# Antibody Fv design against an Acetobacteraceae thioesterase domain-containing protein

Target, the thioesterase domain-containing protein (residues unprefixed): MALGTAEFDPVTAGWSEREAGGFTDLVGPLWARRDSEGWAYGLLAGPQHANVHGIVHGGMLMTLIDNALGLTVWEATGRQPAVTMQLNTQFIAAARPGDFIEARGEVLRVARSVVFVRGVLSVRGETVLAADGVWKVIRSSNQK

Starting Fv (heavy chain H:, light chain L:, each numbered sequentially): VH: QVQLVQSGAEVKKPGASVKVSCKASGYTFTVYDISWVRQAPGQGLEWMGVIIIGEPNKYAQKLQGRVTMTTDTSTSTAYMELRSLRSDDTAVYYCARDHLGSLDVWGQGTTVTVSS VL: DIQMTQSPSSLSASVGDRVTITCRASEDGDIGVSWYQQKPGKAPKLLIYADSYLQTGVPSRFSGSGSGTDFTLTISSLQPEDFATYYCQQDKYPFTFGQGTKLEIK

Here is the predicted structure of the unmutated complex.
């Protein structure tokens, strides 16, 4: 099943493909769009993302929200690198191959060295995952 | 636009107290901490303490027992109260937004003069 | 508490000069350092955060470097508006500032 044979075309809807490297290229491409509410991120789900039951793997949904919240933190910190310390998720509804899964994050708190965030994944406006998490901001001295 | 606007200048006698307000606008008040910094005439910057949202505040040891910092989240306002004023408390008092340990937005300053 | 010793305490320079100001921490506390500019009668203005990151709206002639205990602010080509007092600040509570460097026109 080829990507882009579904009804939805991210390019036509104003999304730009992100090249991020590493694991993200393996599961991607990931998409981004900026609007009046800030950045949104997305994944066009394909058969490679499905579990044995034909719905998008929960681990893939976690990968998408982890990337989106990490990018939310990156923007909020003035592009300082950060790593995931904690990610809690509630799987609310299934997503399926052919769905475009939209991710958004919100900063709840910027503390001394950590950022608290919340986010959701949605498909056609319906929430499929809710998440909250903690990201640790990395300084050059801590990168050793 | 992110802005911190402080209350006006104060003249006090030794032994009195002063309470300076700092009203935030242009961001969600509870996302960031607020530090207070003072500067005596002709001198450098002295950190007084920080209001840590959701945790106990931290104060400079020199000021422990004389300073109290509070917030009113319904008005997006931080307060700093300094008691038992002495002449060497004469300074400009600043509030500043704490962004990961950097003070990225400052109030305009409040001059407090303590004279007998 | 970590003390920040700033050097020099004053400096005379001409427009176009390269200026370097240093701060030394009393111990390696795994600190990050911010740099501030202050003009007479005004609040300090953040220039550099997390050692070397340039604050939005600050000209690129300002740069920061260093790690551990030794930190540097550099102005690559001094402009008339850069004559001011500069402070470093370390970011572990209790925050501490260097004593300041007054940069004057020669």
């Amino acid at each position: 099943m080829a990507l882009g044979t579904a009804e939805f075309d991210p390019v036509t809807a104003g999304w730009s493909e992100r090249e991020a490297g590493g694991f993200t290229d393996l599961v991607g491409p990931l998409w981004a769009r900026r609007d009046s509410e800030g950045w949104a991120y997305g994944l066009l789900a394909g058969p490679q993302h499905a579990n044995v039951h034909g719905i998008v793997h929960g681990g893939m949904l976690m990968t998408l929200i982890d990337n989106a919240l990490g990018l939310t933190v990156w923007e909020a910190t003035g592009r300082q690198p950060a790593v995931t310390m904690q990610l809690n998720t509630q799987f609310i509804a299934a997503a399926r191959p052919g769905d475009f899964i939209e991710a958004r994050g919100e900063v709840l708190r910027v503390a001394r060295s950590v950022v608290f965030v919340r986010g959701v994944l949605s498909v056609r406006g319906e929430t499929v995952l809710a998440a909250d998490g903690v990201w640790k901001v990395i300084r050059s001295s801590n990168q050793k | 636009q992110v802005q911190l606007v402080q209350s006006g200048a104060e003249v006090k006698k030794p032994g009195a107290s002063v309470k300076v307000s700092c009203k935030a606008s242009g961001y969600t008040f509870t996302v960031y901490d607020i530090s207070w910094v003072r500067q005596a005439p002709g001198q450098g910057l002295e950190w007084m303490g920080v209001i840590i949202i959701g945790e106990p505040n931290k104060y400079a040891q020199k000021l422990q027992g004389r300073v109290t910092m509070t917030t009113d989240t319904s008005t997006s306002t931080a307060y700093m109260e300094l008691r038992s004023l002495r002449s060497d408390d004469t300074a400009v008092y600043y509030c500043a937004r704490d962004h990961l340990g950097s003070l990225d937005v400052w109030g305009q300053g409040t001059t407090v003069t303590v004279s007998s | 508490d970590i003390q920040m010793t700033q050097s020099p305490s004053s400096l005379s320079a001409s427009v176009g000069d390269r200026v370097t100001i240093t701060c030394r921490a009393s111990e390696d506390g795994d600190i990050g350092v911010s740099w501030y500019q202050q003009k007479p009668g005004k609040a300090p203005k953040l220039l550099i955060y997390a050692d070397s990151y340039l604050q939005t709206g600050v000209p690129s002639r300002f740069s920061g470097s260093g790690s551990g205990t030794d930190f540097t602010l550099t102005i690559s080509s001094l402009q008339p508006e850069d004559f001011a007092t500069y402070y470093c600040q370390q970011d572990k509570y209790p925050f501490t500032f260097g004593q300041g460097t007054k940069l004057e026109i020669k």

Every structure here is a model, and every gain, loss or tie is a computational estimate, not a measurement.

## Step 1: L:Tyr53Lys

Introducing L:Tyr53Lys in CDR-L2 was predicted to weaken binding greatly. The tyrosine had rested against Gln80 in a target loop. With lysine the complex could not be modelled reliably, so the cause remained unclear.

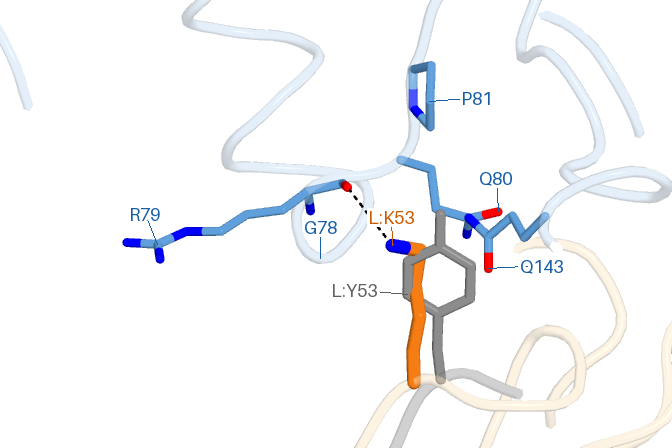
L:Tyr53Lys near target Gly78, Arg79 and Gln80, with the old side chain gray, the new one orange and target residues blue. In every panel, a dashed line is a polar contact in that particular model; some don't hold up in repeat predictions, and the text doesn't count them.

## Step 2: L:Gly32Trp

Against the starting design, L:Gly32Trp was predicted to make a better binder, and it was kept. Glycine at this CDR-L1 position had made no consistent contact, whereas tryptophan lay against Gln80 and the strand residues Val137 and Arg139. Its broad ring probably filled unused space, outweighing the packing lost between H:Val31 and Val110 and between L:Tyr49 and Gln80.

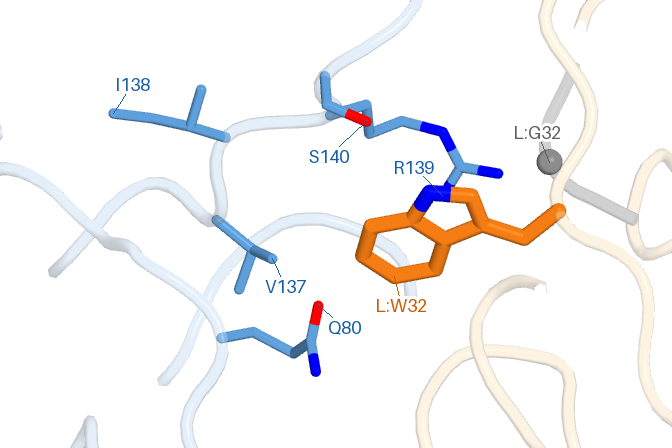
L:Gly32Trp beside target Gln80, Val137 and Arg139.

## Step 3: L:Tyr49Asn

L:Tyr49Asn was evaluated next and was predicted to bind more weakly than the best design so far. The framework tyrosine had packed against Gly78 and hydrogen-bonded to its backbone. Asparagine, apparently too short for either role, only grazed Gln80. New contact between L:Trp32 and Ile138 did not compensate.

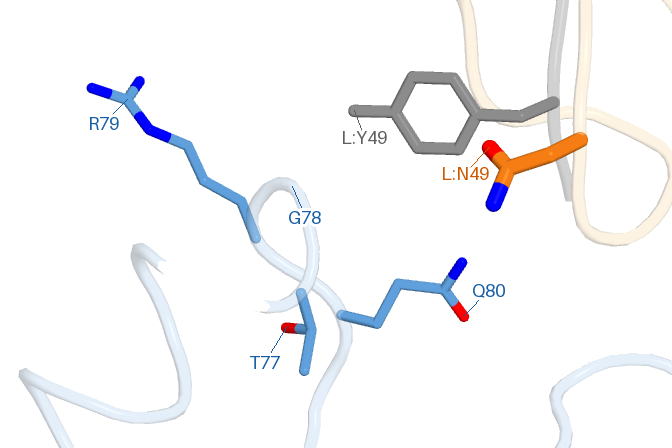
L:Tyr49Asn near target Gly78 and Gln80.

## Step 4: H:Ile52Glu and L:Phe95Asp

Introducing H:Ile52Glu with L:Phe95Asp improved predicted binding, and both were carried forward. H:52, in CDR-H2, only brushed Arg109 before and after. In CDR-L3, aspartate turned a marginal contact with Arg112 into a salt bridge.

H:Asp98 also paired with Arg112, while L:Asp91 lost its bridge to that residue. H:Val31 stopped packing against Arg109, and a like-charge approach between L:Lys92 and Arg139 disappeared. Better charge matching plausibly explained the gain, though neither swap was tested alone.

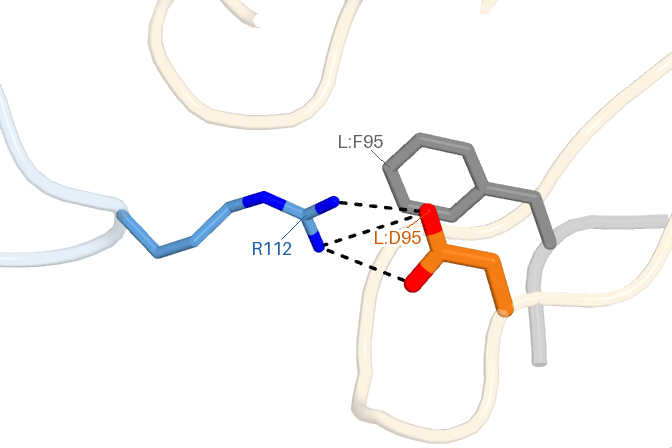
L:Phe95Asp beside target Arg112.

## Step 5: L:Tyr53Lys

Against the best design so far, L:Tyr53Lys was now predicted to leave binding about unchanged, and tyrosine stayed. Lysine kept the Gln80 packing and hydrogen-bonded to the backbone of Gly78 and Arg79, but L:Tyr49 lost its own bond to Gly78, perhaps an even trade. The contrast with step 1 suggested that this swap's effect depended on the surrounding design.

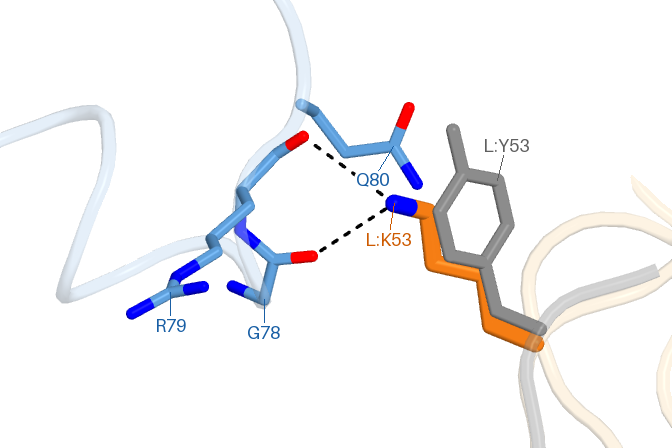
L:Tyr53Lys beside target Gly78, Arg79 and Gln80.

## Step 6: H:Tyr32Phe

H:Tyr32Phe, in CDR-H1, was predicted to bind about as strongly as the best design so far, and was not adopted. Either ring packed against Val110, suggesting that the hydroxyl mattered little. L:Tyr93 gained a hydrogen bond to Arg112 without evident benefit.

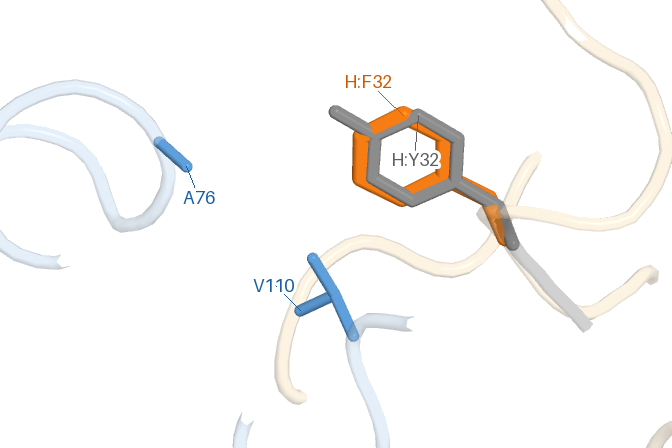
H:Tyr32Phe near target Ala76 and Val110.

## Step 7: H:Glu52Trp

With H:Glu52Trp introduced, predicted binding weakened. Glutamate had only skimmed Arg109, and tryptophan did no more than skim Arg109 and Arg112. Removing a negative charge near these arginines may have hurt, but no direct bond was lost.

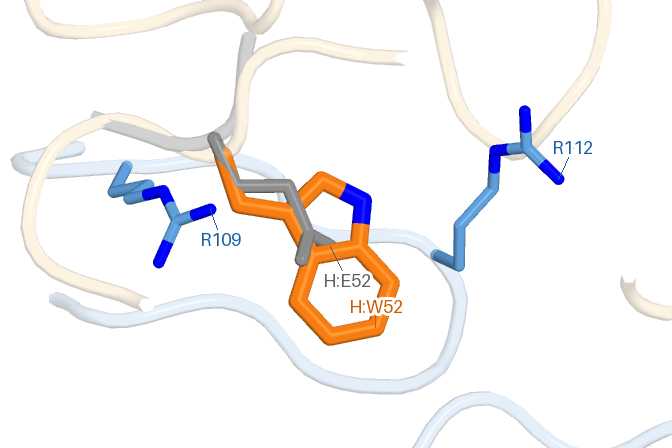
H:Glu52Trp near target Arg109 and Arg112.

## Step 8: H:Thr30Glu

Against the best design so far, H:Thr30Glu was predicted to make a poorer binder. Both side chains sat at the CDR-H1 fringe of the interface, hardly reaching Leu108 and Arg109. The new acid formed no salt bridge, and the contacts did not explain the loss.

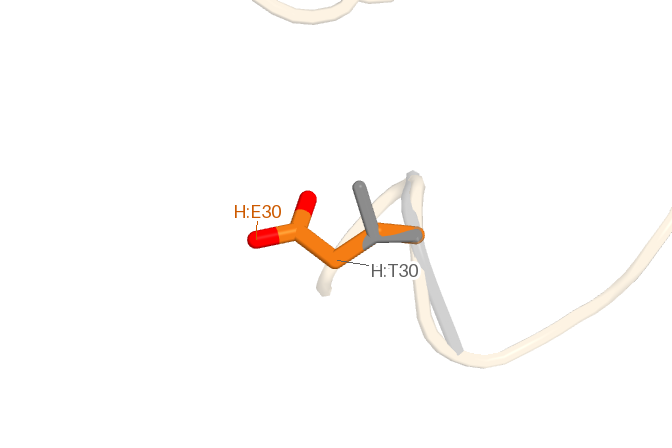
H:Thr30Glu, with no target residue close enough to be drawn.

## Step 9: H:Thr30Tyr and H:Val31Ser

H:Thr30Tyr and H:Val31Ser were evaluated together and were predicted to bind more weakly than the best design so far. Tyrosine only grazed Leu108. Serine preserved the main-chain hydrogen bond to Val110 and added a bond to the Leu108 backbone. That extra bond was not enough, and the loss could not be assigned to either swap.

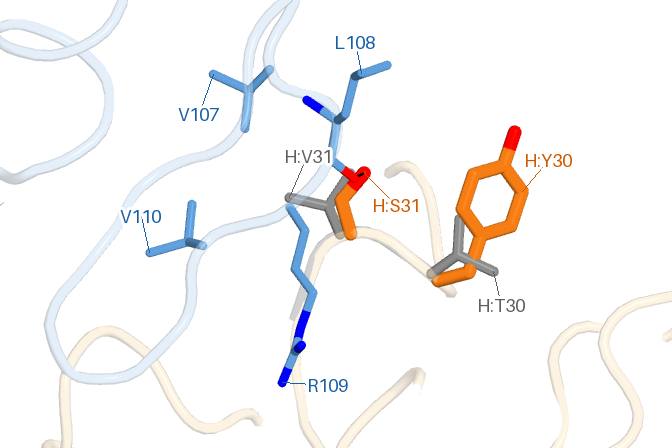
H:Thr30Tyr and H:Val31Ser near target Leu108, Arg109 and Val110.

## Step 10: H:Glu55Ser and L:Trp32Thr

Introducing H:Glu55Ser with L:Trp32Thr weakened predicted binding. H:55, in CDR-H2, had no lasting target contact in either form. Threonine at L:32 packed against Arg139 and hydrogen-bonded to it, but gave up Gln80 and Val137. Although L:Tyr49 regained Gln80 and L:Tyr93 bonded to Arg112, losing the large ring probably cost more. The removed heavy-chain charge may also have contributed.

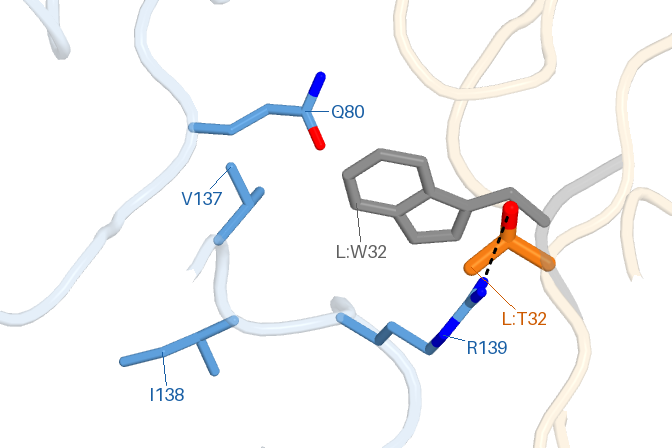
L:Trp32Thr near target Gln80, Val137 and Arg139.

## Step 11: H:Val31Thr and L:Trp32Val

Against the best design so far, H:Val31Thr with L:Trp32Val was predicted to make a poorer binder. H:31 kept its main-chain bond to Val110. Valine at L:32 reached only Arg139, leaving Gln80 to L:Tyr49 and losing Val137. Although again paired with another swap, this fitted steps 2 and 10: the site seemed to need size, not just hydrophobicity.

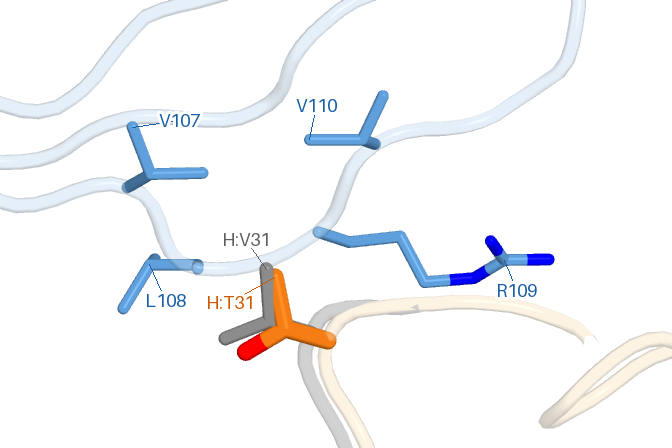
H:Val31Thr beside target Leu108, Arg109 and Val110.

## Step 12: H:Tyr32Lys

H:Tyr32Lys was evaluated and was predicted to bind more weakly than the best design so far. Packing against Val110 dwindled to a light touch, and H:His99 lost its hydrogen bond to the Ala76 backbone. Since phenylalanine had been tolerated, the ring was probably what suited this nonpolar spot.

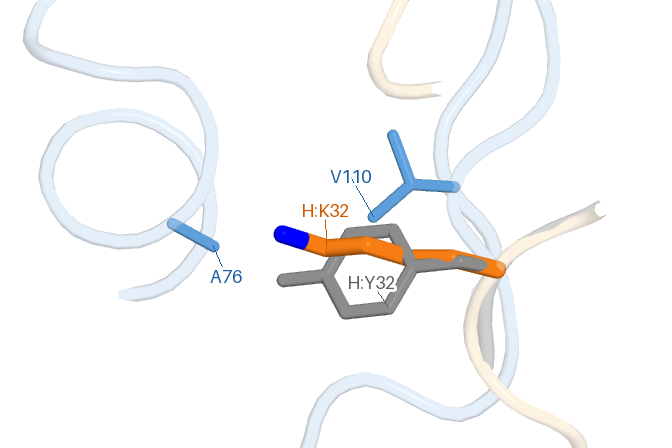
H:Tyr32Lys near target Ala76 and Val110.

## Step 13: H:Leu100Trp

Introducing H:Leu100Trp in CDR-H3 was predicted to weaken binding greatly. Leucine had nestled against Thr77 and Val110, and tryptophan kept those partners while adding Gln80 and Arg112. The wider contact did not explain the drop, though the bulky ring may have crowded a site that leucine already filled.

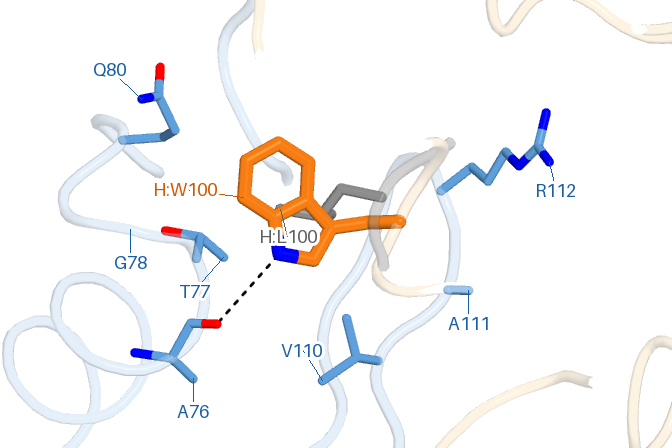
H:Leu100Trp among target Thr77, Gln80, Val110 and Arg112.

## Step 14: H:His99Leu

Against the best design so far, H:His99Leu was predicted to make a poorer binder. This CDR-H3 histidine had packed against Thr77 and hydrogen-bonded to the backbone of Ala76, both in a target helix. Leucine kept the packing but had no side-chain donor, the likely reason for the loss. H:Tyr32 took up a bond to Ala76 and H:Leu100 reached Val137, without making up the difference.

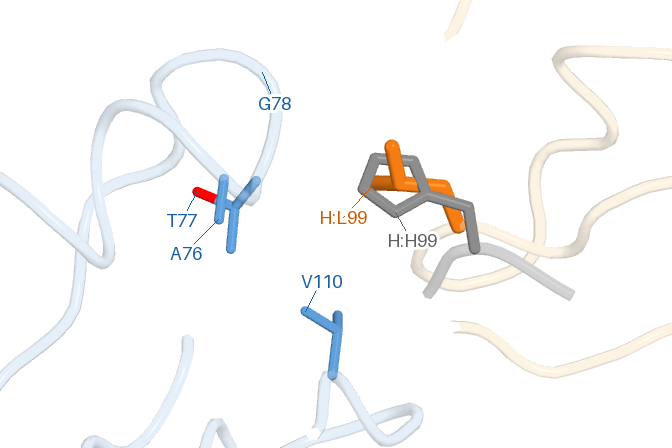
H:His99Leu beside target Ala76 and Thr77.

## Step 15: L:Asp51Asn

L:Asp51Asn, in CDR-L2, was predicted to bind about as strongly as the best design so far, and aspartate stayed. Neither residue held a steady contact with the target, so the charge appeared dispensable.

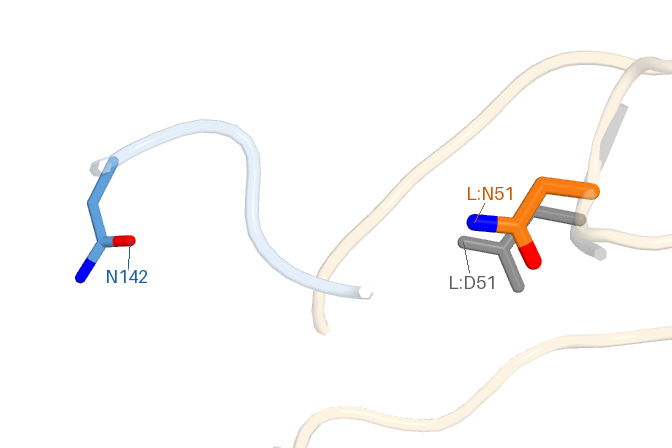
L:Asp51Asn near target Asn142.

## Step 16: H:His99Trp

With H:His99Trp introduced, predicted binding improved, and the swap was kept. Tryptophan retained the Ala76 backbone bond and the Thr77 packing, and extended onto Gly78. L:Tyr93 also bonded to Arg112, though that bond had brought no clear gain in step 6. Unlike leucine, the indole offered both an NH donor and a larger flat surface, which probably accounted for the improvement.

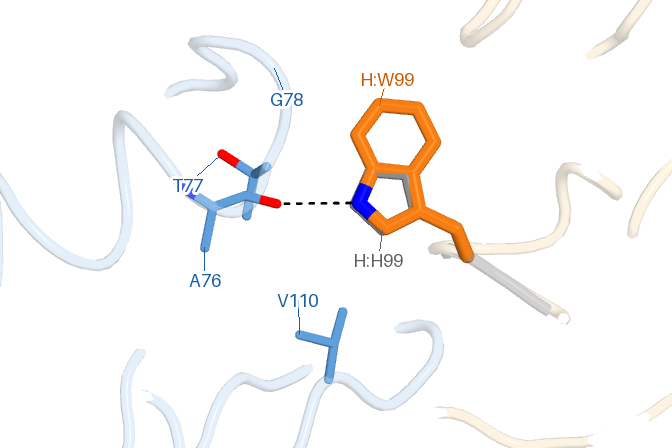
H:His99Trp beside target Ala76, Thr77 and Gly78.

## Step 17: L:Asp51Gln and L:Asp91Glu

Against the best design so far, L:Asp51Gln with L:Asp91Glu was predicted to make a poorer binder. L:51 lost only a faint contact with Ser140. In CDR-L3, glutamate kept the backbone hydrogen bond with Arg112 but lost aspartate's salt bridge to Arg139, while H:Leu100 gained a backbone bond with that arginine. The longer acid probably misplaced its charge, although the swaps were not separated.

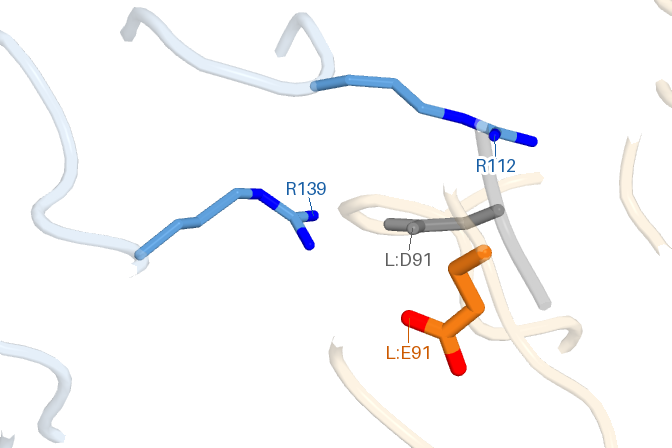
L:Asp91Glu near target Arg112 and Arg139.

## The final design

The best design came from step 16 and carried L:Gly32Trp, H:Ile52Glu, L:Phe95Asp and H:His99Trp. It was predicted to bind far better than the start, with a confidently modelled interface.

Final sequence: VH: QVQLVQSGAEVKKPGASVKVSCKASGYTFTVYDISWVRQAPGQGLEWMGVIEIGEPNKYAQKLQGRVTMTTDTSTSTAYMELRSLRSDDTAVYYCARDWLGSLDVWGQGTTVTVSS VL: DIQMTQSPSSLSASVGDRVTITCRASEDGDIWVSWYQQKPGKAPKLLIYADSYLQTGVPSRFSGSGSGTDFTLTISSLQPEDFATYYCQQDKYPDTFGQGTKLEIK

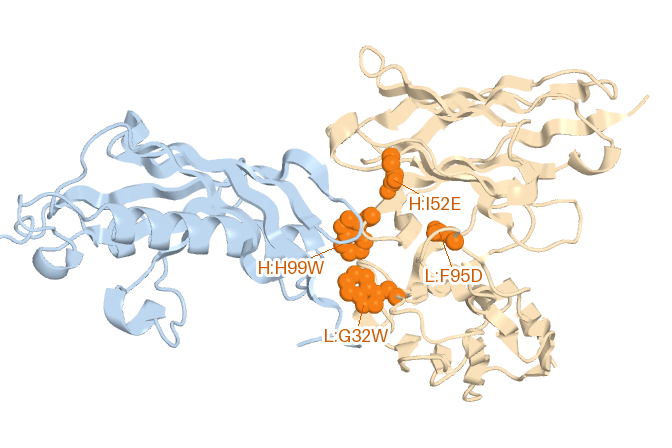
The whole final complex, with the target pale blue, the binder pale orange and side chains that differ from the start as orange spheres.

## What this target wants from a binder

The predictions favored well-placed aspartates facing the target's arginines: H:Asp33 at Arg109, H:Asp98 and L:Asp95 at Arg112, and L:Asp91 at Arg139. They also favored tryptophan at L:32, spanning Gln80, Val137 and Arg139, and at H:99, covering Thr77 and Gly78 while bonding to the Ala76 backbone.

Around these, the models preferred an aromatic ring at H:32 against Val110, a moderately sized leucine at H:100, and tyrosine at L:49 to reach Gly78. Supporting contacts came from the H:Val31 main chain at Val110, H:Ile53 at Arg109, L:Asp30 at Ser141, L:Tyr53 at Gln80 and L:Tyr93 at Arg112.

The predictions argued against tryptophan at H:100 or H:52, lysine at H:32, and losing the donor at H:99. Less certainly, they disfavored shrinking L:32 or lengthening L:Asp91. Swaps at the peripheral H:30 and L:51 offered no predicted gain, and added contacts alone were a poor guide to a better design.